# Substitutions in an antibody Fv against YoeB

The target is the bacterial putative mRNA interferase YoeB.

Target sequence: MEIVFLPKANDDLDFWKKSGNSIVQKKIHSLLLAISDSPFEGIGKPEPLKYNLTGKWSRRINSEHRIIYAVSEIEQIIKIYSLRGHYN

Starting Fv, numbered sequentially along each chain: VH: EVQLVESGGGLVKPGGSLRLSCAASGFTLSKDDMHWVRQTPEKRLEWVATISKFFDLPYFPDSVKGRFTISRDNAKNSLYLQMNSLRAEDTAVYYCARQYYERVGGSYRYLEVWGQGTTVTVSS VL: DIVMTQTPLSLSVTPGQPASISCKSSQRLKPAMGNYYLNWYLQKPGQSPQLLIYYASSRASGVPDRFSGSGSGTDFTLKISRVEAEDVGVYYCMQSQNLPWTFGGGTKVEIK

Predicted starting complex, target first:
Amino acid sequence: MEIVFLPKANDDLDFWKKSGNSIVQKKIHSLLLAISDSPFEGIGKPEPLKYNLTGKWSRRINSEHRIIYAVSEIEQIIKIYSLRGHYN
Amino acid sequence: EVQLVESGGGLVKPGGSLRLSCAASGFTLSKDDMHWVRQTPEKRLEWVATISKFFDLPYFPDSVKGRFTISRDNAKNSLYLQMNSLRAEDTAVYYCARQYYERVGGSYRYLEVWGQGTTVTVSS
Amino acid sequence: DIVMTQTPLSLSVTPGQPASISCKSSQRLKPAMGNYYLNWYLQKPGQSPQLLIYYASSRASGVPDRFSGSGSGTDFTLKISRVEAEDVGVYYCMQSQNLPWTFGGGTKVEIK
Repeated sequence: MEIVFLPKANDDLDFWKKSGNSIVQKKIHSLLLAISDSPFEGIGKPEPLKYNLTGKWSRRINSEHRIIYAVSEIEQIIKIYSLRGHYN
Repeated sequence: EVQLVESGGGLVKPGGSLRLSCAASGFTLSKDDMHWVRQTPEKRLEWVATISKFFDLPYFPDSVKGRFTISRDNAKNSLYLQMNSLRAEDTAVYYCARQYYERVGGSYRYLEVWGQGTTVTVSS
Repeated sequence: DIVMTQTPLSLSVTPGQPASISCKSSQRLKPAMGNYYLNWYLQKPGQSPQLLIYYASSRASGVPDRFSGSGSGTDFTLKISRVEAEDVGVYYCMQSQNLPWTFGGGTKVEIK
């Protein structure tokens, strides 16, 4: 399933690119592949979010950072909202 | 039209180094994952390097890790494979290949376009 | 590493007859919501490999409908309903589920 990066997610990708943090970069890459293959299961502790984030999912990059995404069944795409920070 | 043209192959002694180039035309190389695949004299195919569009992350199998590096020059729309500490088992035809992306973040997990290959022979 | 095993190693086929090539993976190729990441390539004599089938069963652009792919889990098959002279070459399967991406050993198809 195709992944589309929303504006904040593009900013976060640029942040990680400039950071030079290869450990986080490799983790993000593996998580994006996993989301594309199986958006609701796999690595990174996929978790449905609640309250004001209902309909979105998270995957763990590390203790500080998450990937926040949603699946559009109609468009057959996955929207990536964020790759930086912790929800709540 | 999409094309990939490899160059830089040749004869080199064991322990030597060689740099392969792959010139791309008809697409923007930096928007895709790019790969090197080699074909041994026994006609076996082996993946040997990837450079990802995401952060230009390099990936290698254990057989070449630490000896090969992969890079690209986006201004020249070219891909490179630096091969060091070459061994006889590195003798092969080396192909560059494109993993196509249709949209930002979308990827196709197959090698759609291959170059014609460049031959590397490692022999005393 | 996922090992890909192709059988047979070679086929000699009378023109117009069917051919079948098997590819078996050492681990299940398990898409949750998508196609299997199992691809087929044809290398014609003197040429580089060319994509034939992707995701187990989808034909690449320009590939005749006499080629079909099928399978799931660990067992995959490429079929040619009527072999023609232009189909001569070596056929390779490849898994693209996990790095390292790995190829089968190849199946040589010849006209007899």

All structures and substitution effects here are computational predictions, not measurements.

## VH p.Leu57Ile and VH p.Tyr108Thr

By the model's reckoning, this variant is a far weaker binder than the starting design, our first incumbent. VH Leu57, in CDR-H2, lies against target Gln25, Lys26 and His29, while VH Tyr108, in CDR-H3, has no steady contact. The variant cannot be placed reliably on the target. Isoleucine's branch near the backbone may fit poorly, but neither substitution is tested alone.

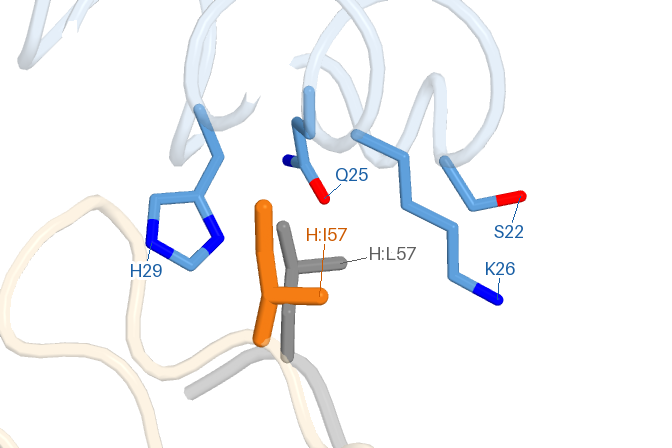
VH p.Leu57Ile, with the old side chain gray, the new one orange, and target Ser22, Gln25, Lys26 and His29 blue. These views use one predicted model apiece and draw its polar contacts as dashes; a bond that most other predictions lack is treated as absent in the text.

## VH p.Leu57Asp and VH p.Val104Asp

It seems that this pair is highly unfavorable to predicted binding. In the incumbent, VH Leu57 covers part of a target helix and VH Val104, in CDR-H3, touches target Phe5. With aspartates there, no dependable arrangement emerges. A plausible reason is the cost of stripping water from carboxylates placed where hydrocarbon used to pack.

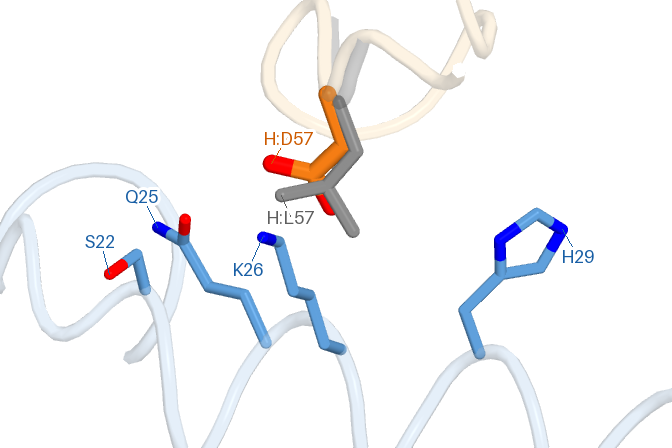
VH p.Leu57Asp laid onto the incumbent's pose, with target Ser22, Gln25, Lys26 and His29.

## VH p.Arg109Gln and VL p.Ala32Ser

Following these substitutions, the Fv is expected to bind far less tightly. VH Arg109, in CDR-H3, forms a salt bridge with target Asp37, and VL Ala32, in CDR-L1, rests on target Ser38. Neutral glutamine cannot preserve the charge pair, which may matter, although the variant's position is too uncertain to read new contacts.

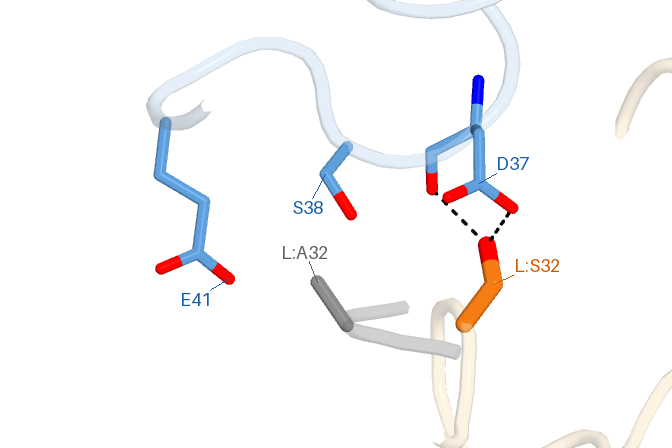
VL p.Ala32Ser with target Asp37, Ser38 and Glu41.

## VH p.Phe54Leu and VH p.Leu57Thr

With these CDR-H2 substitutions, the modelled complex is much less stable. VH Phe54 contacts target Phe5, His29 and Leu32, and VH Leu57 shares the His29 contact. Both side chains shrink, and no convincing pose remains. Threonine, polar and branched near the backbone, may replace leucine poorly, but this pair cannot tell us how either substitution behaves alone.

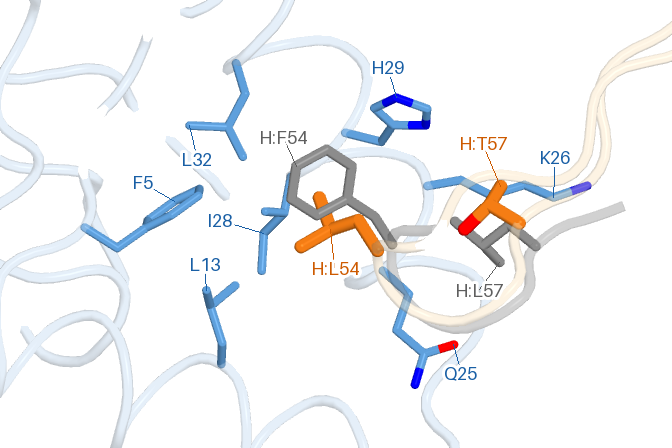
VH p.Phe54Leu and VH p.Leu57Thr with target Phe5, Leu13, Gln25, Lys26, Ile28, His29 and Leu32.

## VH p.Phe55Ile and VH p.Gly106Ser

The model rates this variant a far weaker binder than the incumbent. VH Phe55, in CDR-H2, nestles among target Leu13, Trp16, Lys17, Gln25 and Ile28, whereas VH Gly106, in CDR-H3, has no consistent partner. The variant finds no trustworthy placement, perhaps because isoleucine cannot fill the space of the aromatic ring.

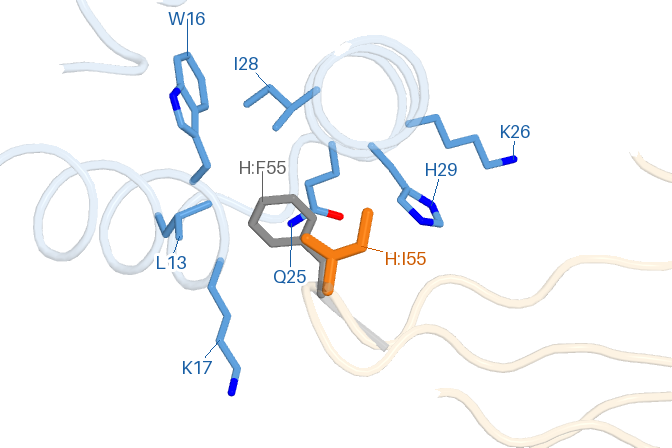
VH p.Phe55Ile laid onto the incumbent's pose, with target Leu13, Trp16, Lys17, Gln25, Lys26, Ile28 and His29.

## VH p.Val104Ala and VH p.Arg109Ser

Placed in the incumbent, this pair appears very unfavorable to computed binding. It shortens both the side chain that reaches target Phe5 and the one that pairs with target Asp37. Lost packing and lost charge could each contribute, but there is no reliable complex to inspect. The starting design remains the incumbent.

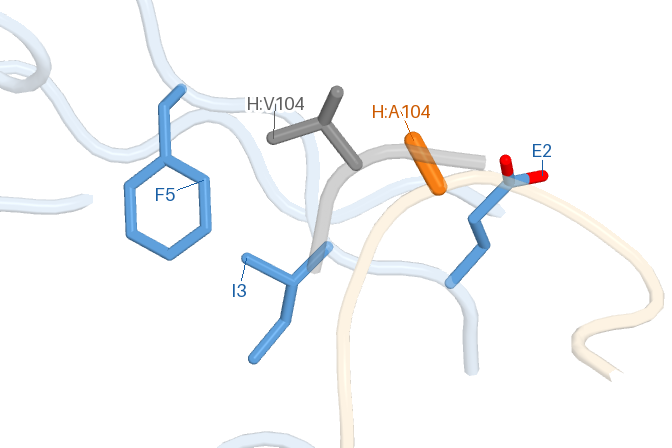
VH p.Val104Ala with target Glu2, Ile3 and Phe5.

## VH p.Asp32Tyr and VH p.Glu102Ser

After these substitutions, the Fv is predicted to bind far more tightly, and both are carried forward. VH Glu102, in CDR-H3, sits near the similarly charged target Glu2. Serine makes no steady contact but plausibly relieves that repulsion. VH position 32, in CDR-H1, has no lasting contact before or after, though an indirect contribution is possible.

Elsewhere, VH Phe54 trades target Phe5 for Ile28, which VH Phe55 releases. VH Tyr59 gains packing against target Lys26, and VL Met33 forms a backbone-to-backbone hydrogen bond with target Asp37.

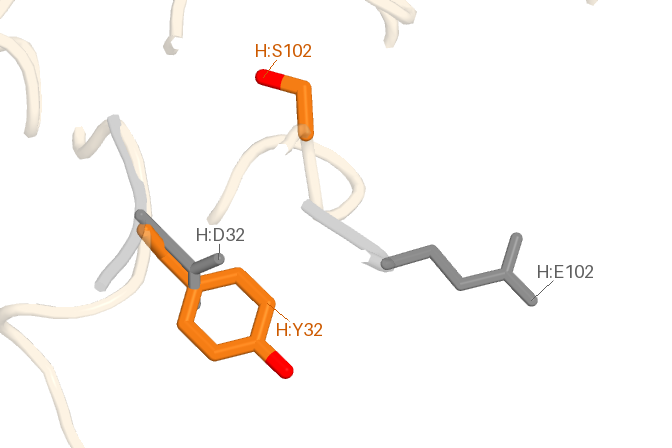
VH p.Glu102Ser and VH p.Asp32Tyr, with the old binder laid onto the new pose and no target residue close enough to draw.

## VH p.Phe54Tyr and VL p.Met33Tyr

Following this pair, the computed complex is much less stable than the new incumbent's. VH Phe54 lies against target Leu13, Ile28, His29 and Leu32; tyrosine keeps only Leu13 and adds Phe5. In CDR-L1, VL Tyr33 reaches target Met1 and Pro39 but lacks methionine's packing and backbone hydrogen bond with target Asp37. VH Tyr59 also leaves target Lys26. The new contacts apparently fail to repay these losses.

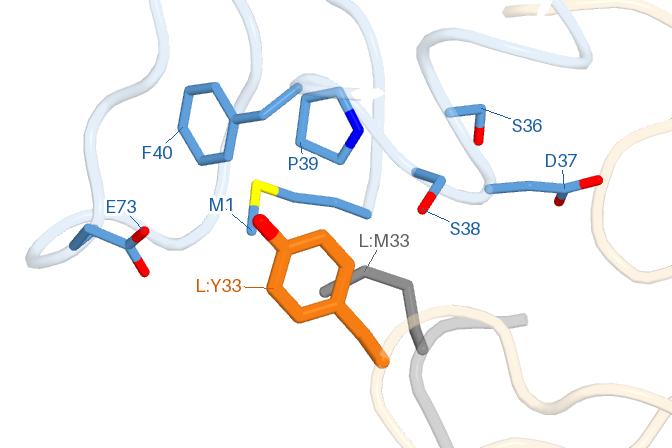
VL p.Met33Tyr with target Met1, Ser36, Asp37, Ser38, Pro39, Phe40 and Glu73.

## VH p.Gly106Ser and VL p.Tyr37His

By the model's estimate, this variant is a stronger binder, and it becomes the incumbent. VL His37, in CDR-L1, preserves tyrosine's hydrogen bond to target Asp37 without its packing. VH Gly106 grazes target His29 and Leu33, while serine grazes Leu33 and Ser36.

The neighbouring VH Gly105 backbone gains a hydrogen bond to target Ser36, and VL Met33 reaches target Met1. These may outweigh the packing lost by VH Leu57 on target His29 and VH Val104 on target Ile3. Since serine is acceptable here, suspicion for its earlier failure shifts toward its partner, VH p.Phe55Ile.

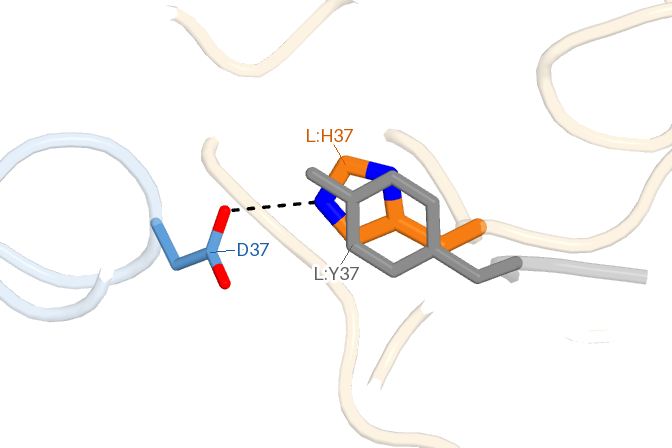
VL p.Tyr37His with target Asp37.

## VH p.Tyr59Phe and VH p.Ser106Asp

This pair seems strongly unfavorable to modelled binding. Without its hydroxyl, VH position 59, in CDR-H2, still touches target His29 but loses the hydrogen bond to it and the contact with target Lys26. VH Asp106 puts a charge against nonpolar target Leu33, and the VH Gly105 bond to target Ser36 disappears. Either substitution could be costly.

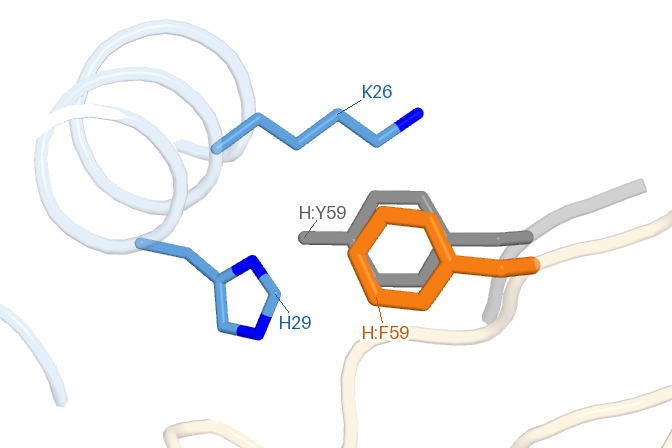
VH p.Tyr59Phe with target Lys26 and His29.

## VH p.Ser52Thr and VH p.Phe55Ile

With these substitutions, the Fv is expected to bind far less tightly. VH Ser52, in CDR-H2, only brushes target His29, while VH Phe55 engages target Leu13, Trp16, Lys17 and Gln25. Isoleucine at VH position 55 again accompanies an unresolved pose, now with a different partner, strengthening the inference that the ring matters.

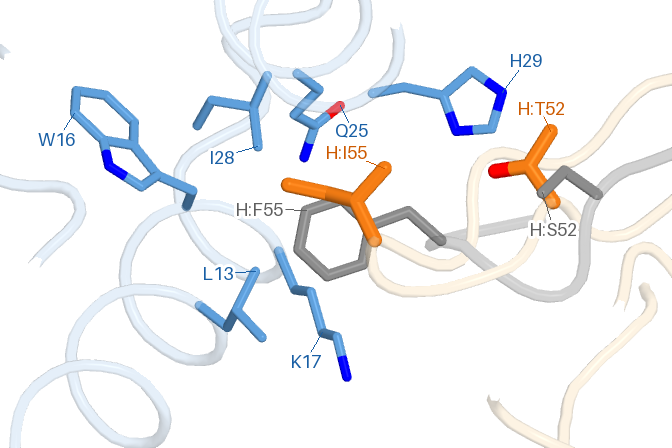
VH p.Phe55Ile and VH p.Ser52Thr with target Leu13, Trp16, Lys17, Gln25, Ile28 and His29.

## VH p.Ser106Phe and VH p.Arg109Tyr

After these substitutions, the predicted complex is far less stable. VH Phe106 replaces serine's glancing contacts with packing against target His29, Leu32 and Leu33. VH Tyr109 keeps arginine's contact with target Leu33 but loses the salt bridge to target Asp37. VH Gly105 and VH Ser107 also lose their hydrogen bonds to target Ser36. Added nonpolar surface seems a poor exchange for these polar interactions.

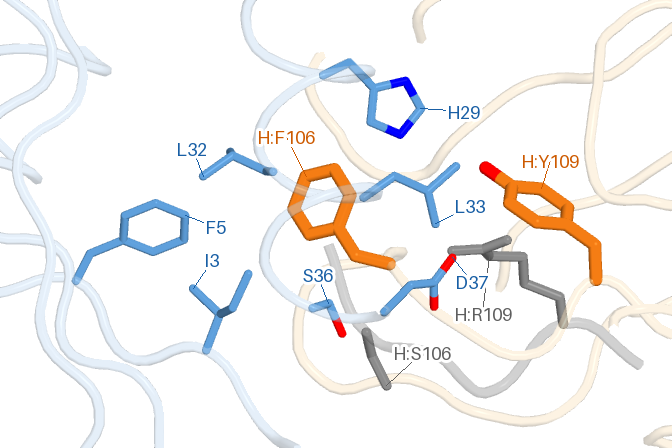
VH p.Ser106Phe and VH p.Arg109Tyr with target Ile3, Phe5, His29, Leu32, Leu33, Ser36 and Asp37.

## VH p.Ser107His and VH p.Arg109Leu

The model judges this variant a much weaker binder than the incumbent. In CDR-H3, VH His107 touches target Leu33 instead of hydrogen-bonding to target Ser36. VH Leu109 retains neither arginine's packing nor its salt bridge, and VL Met33 loses its backbone bond to target Asp37. New hydrogen bonds from VH Ser52 and the VH Val104 backbone to target His29 apparently do not compensate.

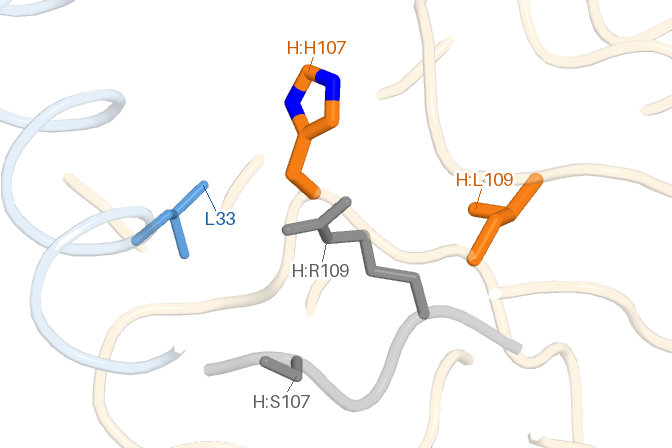
VH p.Ser107His and VH p.Arg109Leu beside target Leu33, with the old binder laid onto the new pose.

## VH p.Phe54Leu and VH p.Tyr100Ala

It seems that this pair is favorable to predicted binding, and both substitutions are carried forward. VH Leu54 keeps target His29 but gives up phenylalanine's contacts with target Leu13, Ile28 and Leu32. VH position 100, in CDR-H3, has no steady contact in either form.

Meanwhile, VH Phe55, Leu57 and Val104 regain target Ile28, His29 and Ile3, respectively, and VH Gly105 loses its bond to target Ser36. The loops may settle better, but the contacts do not clearly explain the gain. Leucine's acceptance here suggests that its earlier failure reflects VH p.Leu57Thr or the different background.

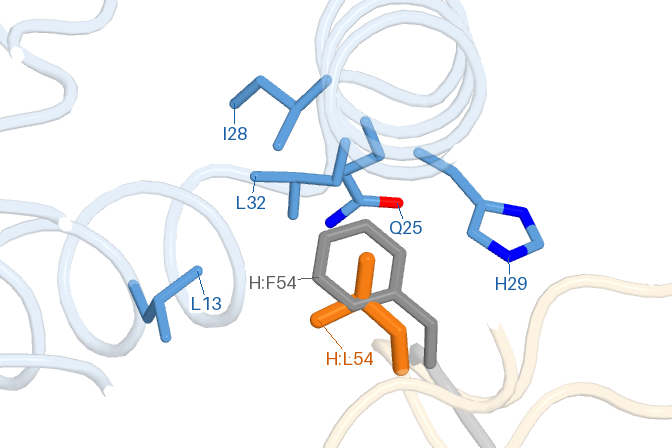
VH p.Phe54Leu with target Leu13, Gln25, Ile28, His29 and Leu32.

## VH p.Ser107Arg and VH p.Arg109Trp

Following these substitutions, the Fv is predicted to bind much less tightly. In the incumbent, VH Ser107 hydrogen-bonds to target Ser36 and the target Met1 backbone, while VH Arg109 bonds to the target Leu33 backbone and pairs with target Asp37. Both replacements merely lean on target Leu33. An arginine at VH position 107 thus does not recover the salt bridge, suggesting that placement matters as well as charge.

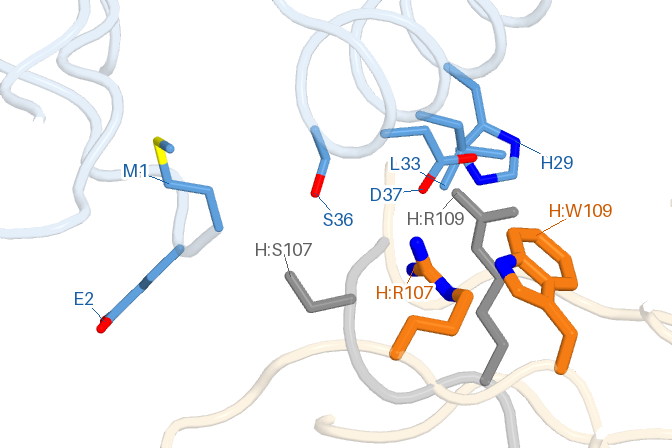
VH p.Ser107Arg and VH p.Arg109Trp with target Met1, Glu2, His29, Leu33, Ser36 and Asp37.

## The resulting design and the target's preferences

The best design overall carries p.Asp32Tyr, p.Phe54Leu, p.Tyr100Ala, p.Glu102Ser and p.Gly106Ser in VH, and p.Tyr37His in VL. Its interface is confidently modelled, and its predicted binding is far better than the starting design's.

Final Fv: VH: EVQLVESGGGLVKPGGSLRLSCAASGFTLSKYDMHWVRQTPEKRLEWVATISKLFDLPYFPDSVKGRFTISRDNAKNSLYLQMNSLRAEDTAVYYCARQAYSRVGSSYRYLEVWGQGTTVTVSS VL: DIVMTQTPLSLSVTPGQPASISCKSSQRLKPAMGNYHLNWYLQKPGQSPQLLIYYASSRASGVPDRFSGSGSGTDFTLKISRVEAEDVGVYYCMQSQNLPWTFGGGTKVEIK

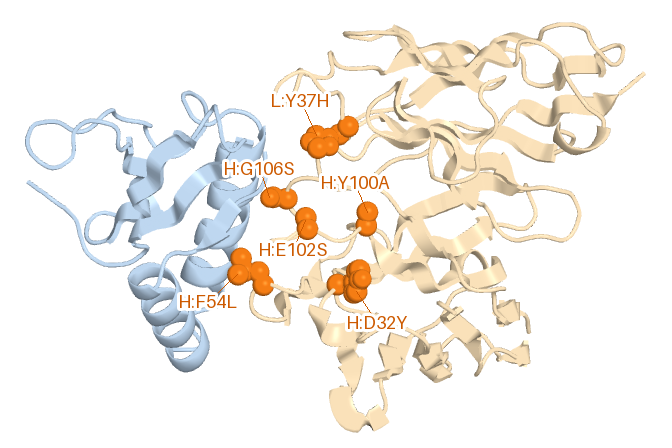
The whole final complex, with the target pale blue, the binder pale orange and side chains that differ from the start as orange spheres.

Because substitutions come in pairs, preferences at single positions remain inferences. Against the target helices bearing Leu13 and His29, the predictions favor a largely nonpolar CDR-H2: an aromatic ring at VH Phe55, leucine at VH position 57, and VH Tyr59 with its hydroxyl bonded to target His29. VH position 54 can accept leucine, while VH Val104 supplies nonpolar packing against target Ile3, Phe5 and Leu32.

Around target Ser36 and Asp37, they favor well-placed polar groups. The small VH Ser106 and Ser107 hydrogen-bond to the former, while the VH Arg109 salt bridge, VL His37 and the VL Met33 backbone hold the latter. They disfavor acidic side chains near target Glu2 or against nonpolar patches, bulky replacements for those serines, and every tested pair that replaces VH Phe55, Leu57 or Arg109.